# Designing a minibinder for a Ciona C-type lectin domain

How can a pair of helices grip a surface made largely of loops, where acidic side chains and exposed backbone lie beside hydrophobic groups? Covering a greasy patch is generally favorable, but a polar group that loses its water needs a new partner. A 65-residue minibinder faces this problem on a C-type lectin domain-containing protein from Ciona.

Target sequence: MTQQQHICDEHHYRYGLYCYVVVEASLSQSEARNGCVTNFGNDATLAIVKDQLTQNFISTKLPNLVHSYWIGLDRVPAGQSMTSPAPSSVRNGVFEYSDGTRVQRHVWQMWLPRSDVDGNSPTGNCASMTYDHVTSEWRWREQDCSARLNYICQYFIMS

Starting binder: NIIILTDSEIELIREHIEFLRRRMDRIYRRLEENGGNGADSEELRAQLESLRKKVEKLEKALAEQ

The two are predicted to dock like this:
């Protein structure tokens, strides 16, 4: 039984049935994922952003345009066909949201264009929310998972 | 107290249950890899039980609709 419906803790932001928390603590991606669980519950994840409305909402809550924030995207190995070699490296895999669902090629995504990177492809096995000063919007950047960034958690409001 | 959920809220709860079950499966497999003797096995079992209770609570809420 719910005594108090649909309320996030103070300074946490509700959207839909999730509460979002912006955490200003520079951690590696794995440390940030663990921080979400440790601080907000075993079902907490880094923020999962699957549509423009959610992207817009979270963007209004990010306090520092010069910082990047971990979000719930990880490159995982592509499925392997029994009849063809597939890359064994995570680097050649596809991104998956932290809820275990895949990023589909033909579905809404918010990646930064790779051509805006100084001299090198911006590849990594993790992803951050990063402000693009050219378009004045937050976008997704492929990111080395060992980088130390702030992060965004989400937890289910009925936990 | 019975809370009336919209169709979209019901679907979001179902999706969250599926996510919880996937996370539980991952924890269960990690326990099996350790043979139940890993340094973190006690914590993994606690996490698994916590997630199971969350699923049960959400399924009960859906059943009341």
């Amino acid at each position: 039984m719910t005594q108090q419906q649909h309320i996030c803790d103070e300074h946490h932001y509700r959207y839909g049935l999730y509460c979002y928390v912006v955490v200003e603590a520079s951690l590696s991606q794995s440390e940030a994922r663990n921080g979400c669980v440790t601080n907000f519950g075993n079902d907490a994840t880094l923020a999962i952003v699957k549509d423009q409305l959610t992207q817009n909402f979270i963007s209004t809550k990010l306090p520092n345009l010069v910082h990047s924030y971990w979000i719930g995207l990880d490159r995982v190995p592509a499925g392997q066909s029994m009849t063809s070699p597939a890359p064994s490296s995570v680097r050649n895999g596809v991104f998956e949201y932290s809820d275990g669902t895949r990023v589909q090629r033909h579905v809404w995504q918010m990646w930064l264009p790779r051509s805006d990177v100084d001299g090198n492809s911006p590849t990594g096995n993790c992803a951050s929310m990063t402000y693009d000063h050219v378009t004045s919007e937050w976008r997704w950047r492929e990111q080395d998972c060992s980088a130390r960034l702030n992060y965004i958690c989400q937890y289910f409001i009925m936990s | 107290n019975i809370i009336i959920l919209t169709d979209s809220e019901i679907e979001l709860i179902r999706e969250h249950i599926e996510f919880l079950r996937r996370r539980m499966d991952r924890i269960y497999r990690r326990l099996e890899e350790n043979g139940g003797n890993g340094a973190d096995s006690e914590e993994l079992r606690a996490q698994l039980e916590s997630l199971r209770k969350k699923v049960e609570k959400l399924e009960k809420a859906l059943a009341e609709q």

All structures and binding outcomes here come from computation, not experiment. Each round makes substitutions in the incumbent, the best binder design so far.

## Round 1

Binder Glu9 rests on target Leu17, while Arg22 hydrogen-bonds to the target's Asp99 backbone and Ser50 to its Asn42. What does Glu9Ser/Arg22Glu/Ser50Val do?

The design ranks far worse and cannot be placed reliably on the target. Removing two hydrogen-bonding groups and bringing an acid toward Asp99 may both hurt, but the effects cannot be separated.

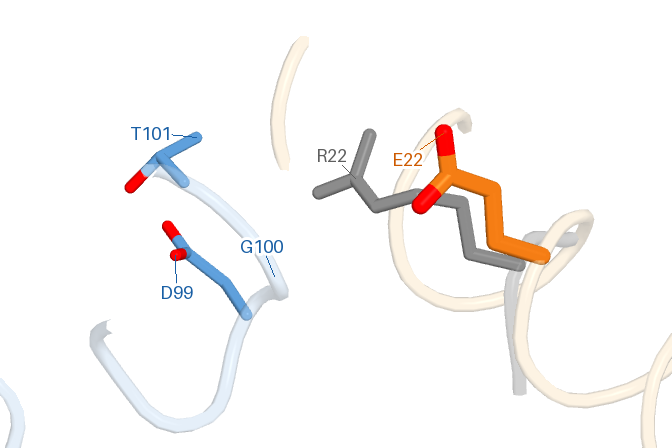
Arg22Glu near target Asp99, Gly100 and Thr101, with the old side chain gray, the new one orange and target residues blue. Each close-up shows one of several predicted models, with close polar atoms joined by dashes; the text follows the consensus of the predictions, so the two can differ.

## Round 2

Binder Leu12 lies against target Leu17. Does moving its branch point with Leu12Ile matter?

The ranking hardly moves, and leucine stays. Isoleucine also covers Leu17, suggesting that either shape fits, although binder His16 loses its packing against target Asp43.

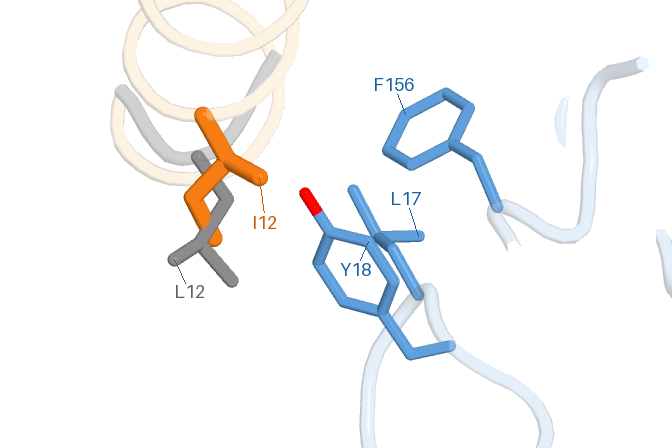
Leu12Ile beside target Leu17, Tyr18 and Phe156.

## Round 3

Binder Lys54 leans on target Asp43 and forms a salt bridge with it. How does Lys54Glu fare?

It is a poorer predicted binder and is dropped. Glutamate puts a negative charge beside Asp43, and the binder shifts, its Phe19 leaving target Asp43 and Thr45 for Tyr18 and Ile48. Repulsion replacing attraction is the likely cause.

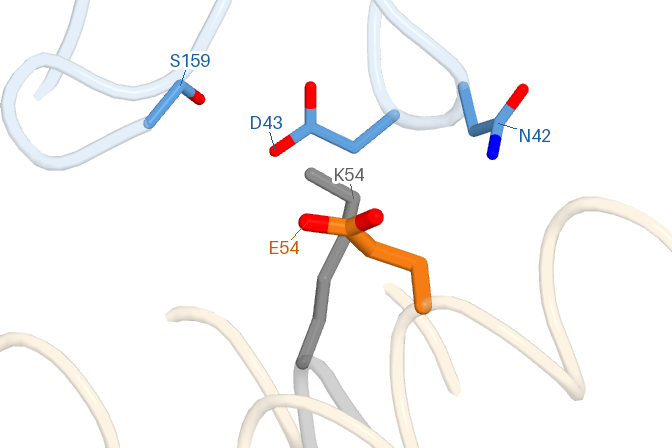
Lys54Glu with target Asn42, Asp43 and Ser159.

## Round 4

Binder Leu12 contacts target Leu17, and Arg22 bonds to the target's Asp99 backbone. What follows from Leu12Glu/Arg22Glu?

The pair comes out far behind in the prediction, with no dependable bound structure. Arg22Glu, shared with round 1, is a suspect because glutamate cannot donate arginine's hydrogen bond, but neither round isolates it.

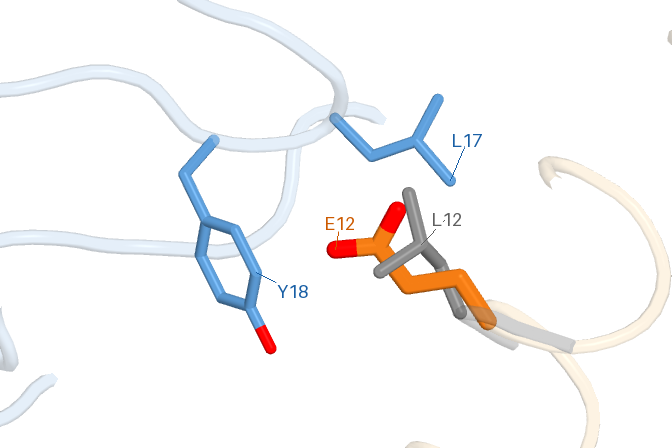
Leu12Glu beside target Leu17 and Tyr18.

## Round 5

Binder Phe19 covers target Asp43, Thr45 and Asp99, Arg23 bonds to the target backbone at Asn42 and Ala44, and Lys57 grazes target Ser159. What comes of Phe19Trp/Arg23Lys/Lys57Val?

It ranks lower, so the starting design remains the incumbent. Tryptophan covers the same residues, valine brushes target Met158, and lysine keeps only the Asn42 bond. The missing Ala44 bond may contribute, since arginine's broad tip spans two backbone sites more easily.

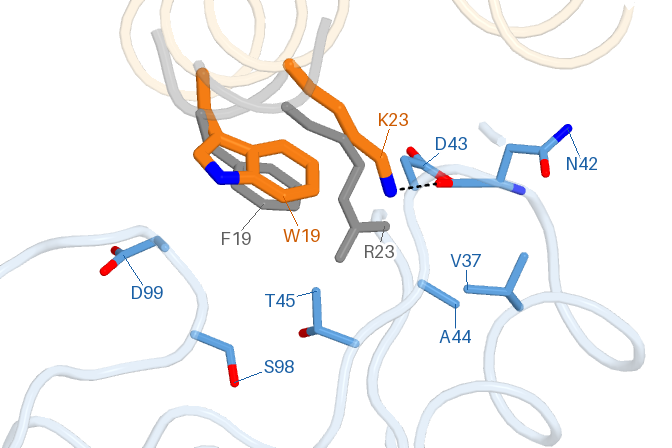
Phe19Trp/Arg23Lys among target Asn42, Asp43, Ala44, Thr45 and Asp99.

## Round 6

Binder Gln47, on the second helix, sits against target Asn42. What is the effect of Gln47Met?

This substitution is predicted to boost binding and joins the incumbent. Methionine touches the same residue, so the contacts offer no clear explanation. Perhaps its nonpolar chain is easier to bury than an unpaired amide.

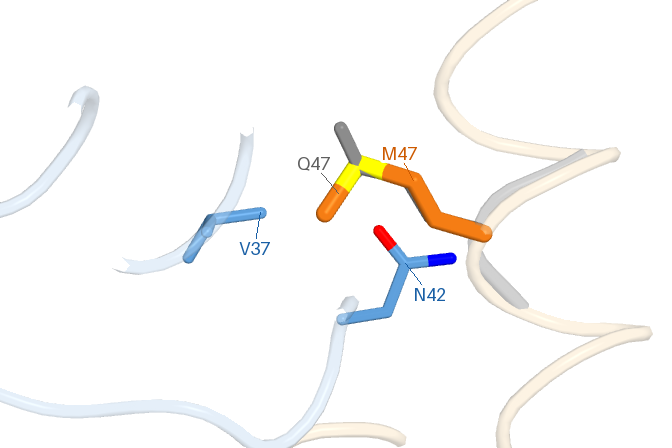
Gln47Met near target Val37 and Asn42.

## Round 7

Binder Ile13 meets target Phe156 and Met158, and binder Lys57 now just reaches Met158. How does Ile13Val/Lys57Arg compare?

It ranks better, and both substitutions carry forward. Valine keeps only Phe156, while arginine lies against target Ser159 and hydrogen-bonds to its backbone. Binder Glu9 also gains a salt bridge to target Arg14, and binder Lys54 a bond to the Met158 backbone. These polar links plausibly explain the pair's gain.

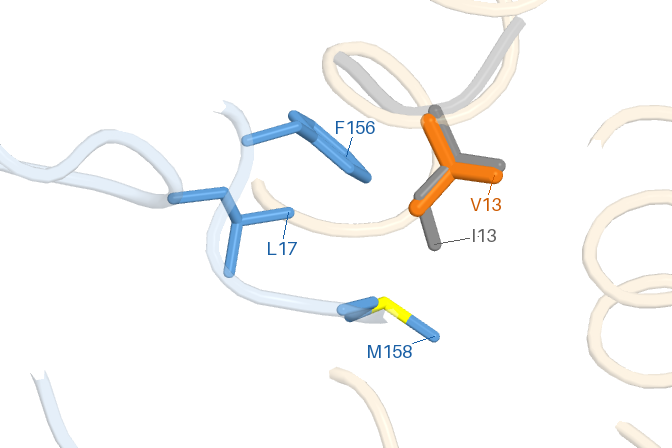
Ile13Val with target Leu17, Phe156 and Met158.

## Round 8

On the binder's first helix, Leu12 touches target Leu17, Phe19 spans target Asp43, Thr45 and Asp99, and Leu20 also meets Asp43. What happens with Leu12Gln/Phe19Met/Leu20Ile?

The trio comes out ahead in the prediction, giving a new incumbent. Glutamine keeps the Leu17 contact and adds a hydrogen bond to its backbone. Methionine touches Asp43 and Asp99, and isoleucine stays on Asp43. The added bond may help, though the three changes share the credit.

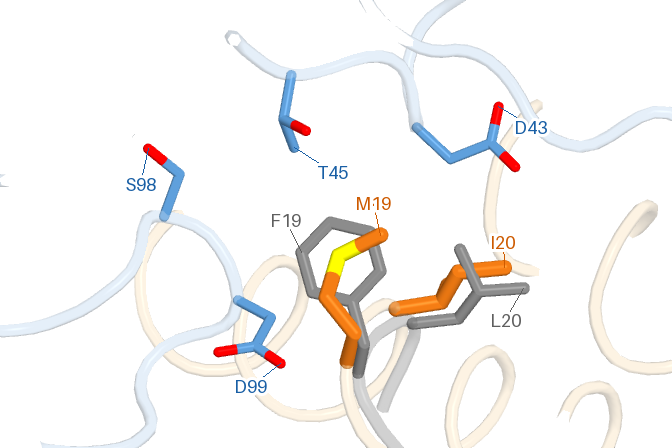
Phe19Met/Leu20Ile beside target Asp43, Thr45, Ser98 and Asp99.

## Round 9

Binder Glu9 pairs with target Arg14 and touches target Leu17. Does shortening it through Glu9Asp matter?

Predicted binding is about the same, and glutamate stays. Aspartate keeps Leu17 but loses the salt bridge, which therefore seems to contribute little.

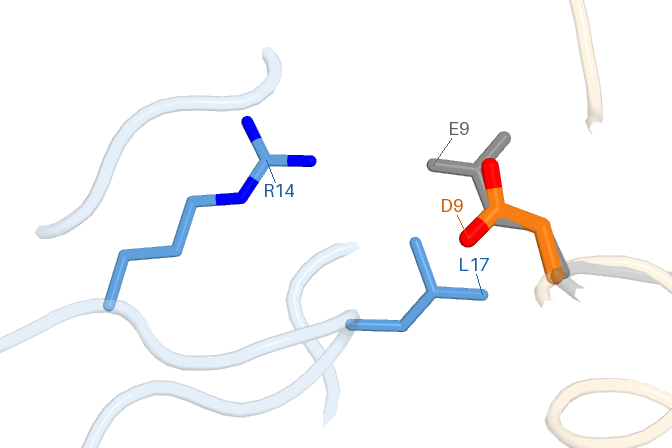
Glu9Asp with target Arg14 and Leu17.

## Round 10

Binder His16 nestles among target Tyr18, Asp43 and Phe156, hydrogen-bonding to the first two. Binder Met47 and Leu51 cover target Asn42, with Leu51 also on Asp43. Where does His16Lys/Met47Ser/Leu51Asn land?

It ranks far lower and is discarded. Lysine retains only Phe156, serine and asparagine make no lasting contact, and the binder shifts, pulling its Val13 off Phe156 and its Met19 and Ile20 off Asp43. Together, the changes appear to dismantle the center of the interface.

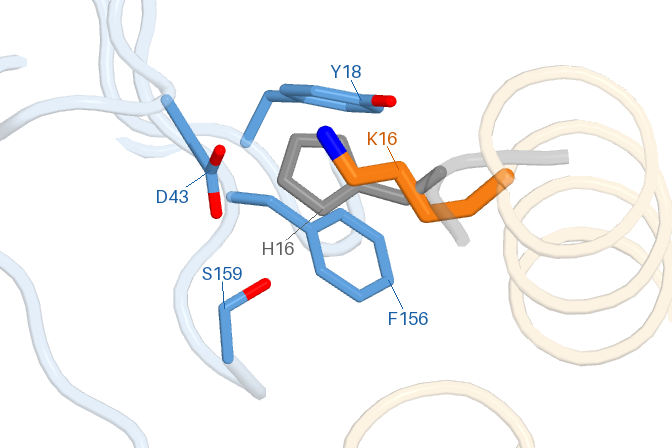
His16Lys among target Tyr18, Asp43, Phe156 and Ser159.

## Round 11

Binder Ile20 presses on target Asp43. How does the polar substitution Ile20Asn perform?

It is predicted to diminish binding, so isoleucine stays. Asparagine scarcely reaches Asp43, and binder Lys54 and Arg57 lose their bonds to the target backbone. Nonpolar bulk here probably helps seat both helices, even beside a charged residue.

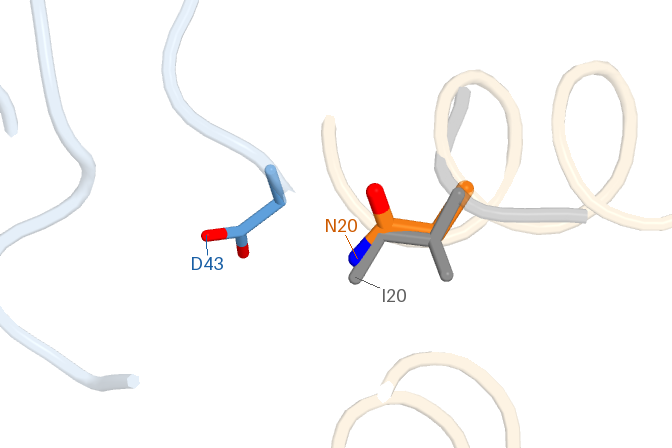
Ile20Asn next to target Asp43.

## Round 12

Binder Arg22 bonds to the target backbone at Asp99, and Arg23 does so at Asn42 and Ala44. What does Arg22Glu/Arg23Val bring?

The result ranks worse than the incumbent. Glutamate has no stable partner, valine only skims Asn42, and binder Ser50 loses its Asn42 bond. Neither new side chain can donate a hydrogen bond, which likely explains the decline.

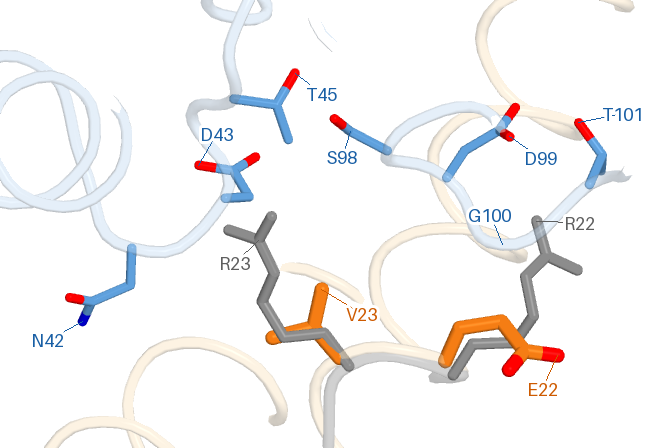
Arg22Glu/Arg23Val near target Asn42, Asp43, Thr45 and Asp99.

## Round 13

Binder Met19 touches target Asp43 and Asp99, whereas the binder's Ile17 and Glu43 have no regular target partner. How does Ile17Val/Met19Phe/Glu43Lys rank?

It comes out about level and is not adopted. Phenylalanine regains target Thr45, while the other two positions stay unengaged. Position 19 seems to accept either methionine or phenylalanine.

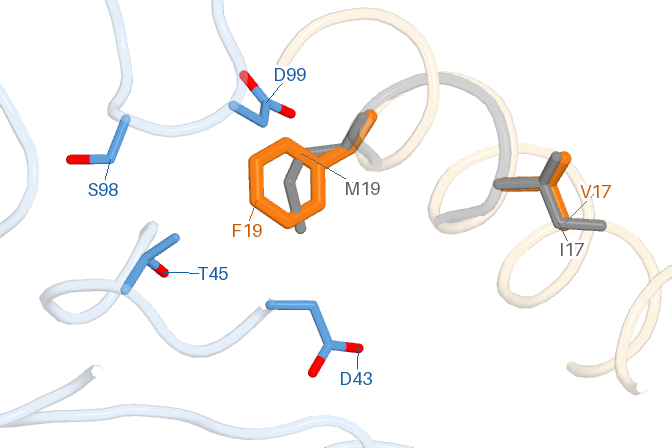
Ile17Val/Met19Phe with target Asp43, Thr45, Ser98 and Asp99.

## Round 14

Binder Ala61 lightly brushes target Met158. What does the bulkier Ala61Val do?

The prediction is essentially unchanged, and the incumbent stands. Valine makes no persistent contact, although binder Leu5 and Val13 now reach Met158. Extra packing there apparently adds little.

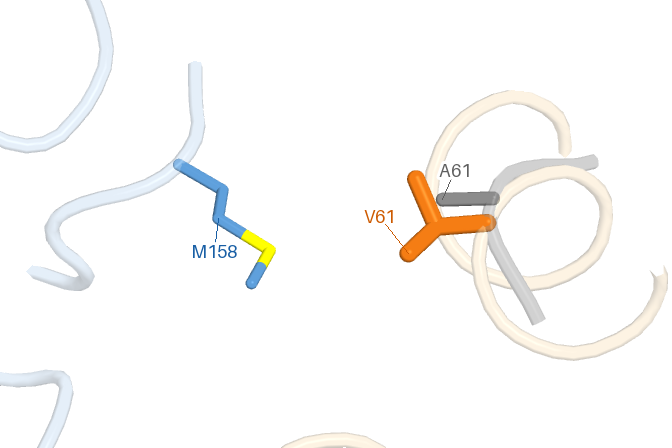
Ala61Val near target Met158.

## Round 15

Binder Gln12 bonds to the target's Leu17 backbone, and binder His16 bonds to target Tyr18 and Asp43 while touching Phe156. What results from Gln12Leu/His16Tyr?

This is a far poorer predicted binder and is set aside. Leucine touches Leu17 without the bond, and tyrosine keeps histidine's neighbors but loses the Tyr18 bond. The binder's Glu9 salt bridge also goes, as do its Val13 contact with Phe156 and Met19 contact with Asp43. Since earlier incumbents carried Leu12, the larger ring at 16 is the likelier cause.

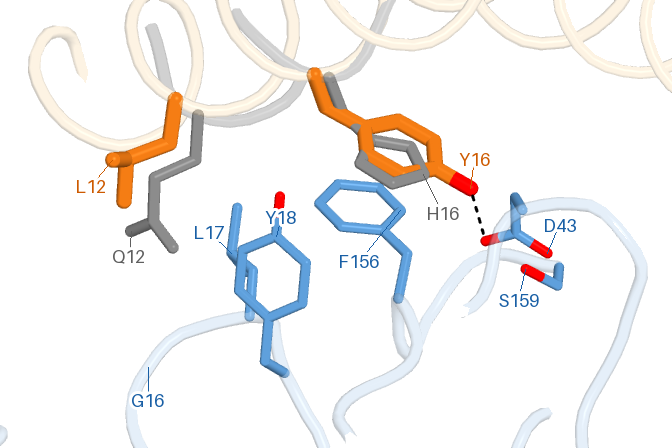
Gln12Leu/His16Tyr among target Leu17, Tyr18, Asp43 and Phe156.

## Round 16

Binder Gln12 holds the target's Leu17 backbone, while binder Arg26 grazes target Ser98 and Gly100. Does Gln12Glu/Arg26Lys alter the ranking?

It ranks about equally, leaving the incumbent in place. Glutamate keeps the backbone bond and also touches target Gly16, while lysine forms a salt bridge with target Glu96. An acid seems tolerable at 12, adding to the suspicion of Arg22Glu in round 4.

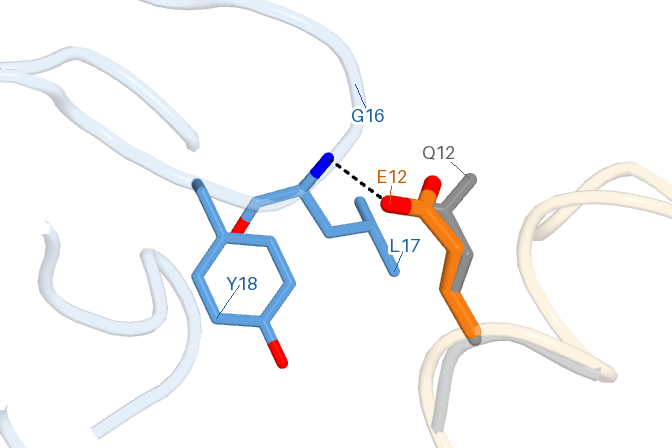
Gln12Glu beside target Gly16, Leu17 and Tyr18.

## Round 17

Binder Ile3 touches target His6, Lys54 links target Asp43 with the Met158 backbone, and Arg57 bonds to the target's Ser159 backbone. How does Ile3Thr/Lys54Tyr/Arg57Asn fare?

It falls far behind in the prediction. Threonine and asparagine disengage, while tyrosine hydrogen-bonds to Asp43 and the Met158 backbone but cannot form a salt bridge. Losing the charge at 54 and the reach at 57 probably matters, though neither is isolated here.

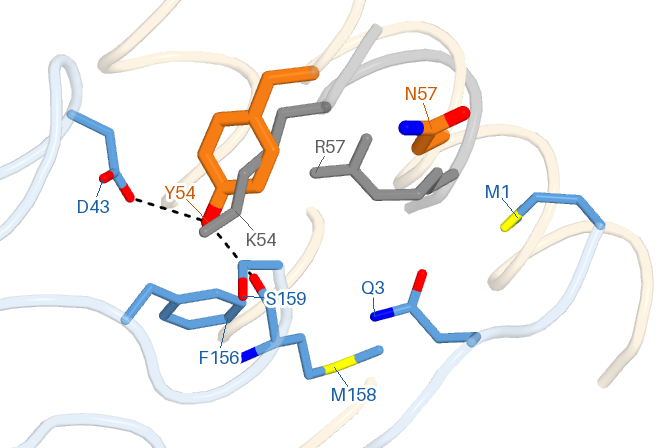
Lys54Tyr/Arg57Asn with target Asp43, Phe156, Met158 and Ser159.

## What this target wants

The best design is the incumbent from round 8. It carries Leu12Gln/Ile13Val/Phe19Met/Leu20Ile/Gln47Met/Lys57Arg, ranks far better than the start and has a confidently predicted interface.

Final binder: NIIILTDSEIEQVREHIEMIRRRMDRIYRRLEENGGNGADSEELRAMLESLRKKVERLEKALAEQ

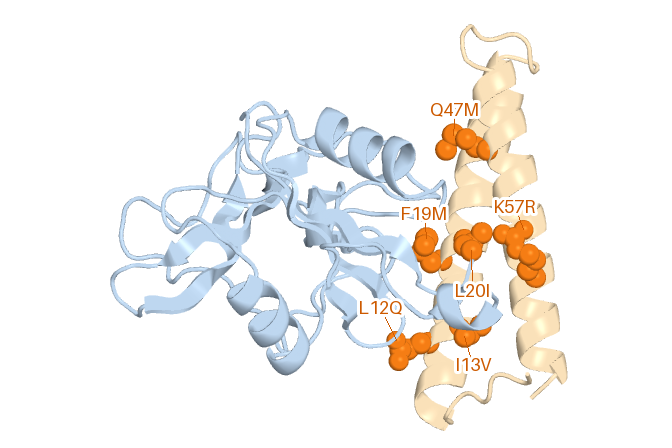
The final complex, with the target pale blue, the binder pale orange and side chains that differ from the start as orange spheres.

The predictions favor a binder that surrounds target Asp43 with a histidine at 16 that also bonds to target Tyr18, a positive lysine at 54, and nonpolar side chains at 19, 20 and 51. Nearby, they prefer methionine to glutamine at 47, against target Asn42. Binder Val13 and Leu58 supply hydrophobic cover for target Phe156.

They also favor hydrogen bonds to the target's loop backbone, from arginines at binder positions 22, 23 and 57 and from glutamine or glutamate at 12. This evidence, like that for His16, comes from combined substitutions. Outlying salt bridges and added packing on target Met158 appear to matter little.

Single substitutions argue against an acid at 54 or a small polar residue at 20. With less certainty about individual causes, the predictions also disfavor an acid at 22, shorter side chains at 23 and 57, and lysine or tyrosine in place of binder His16.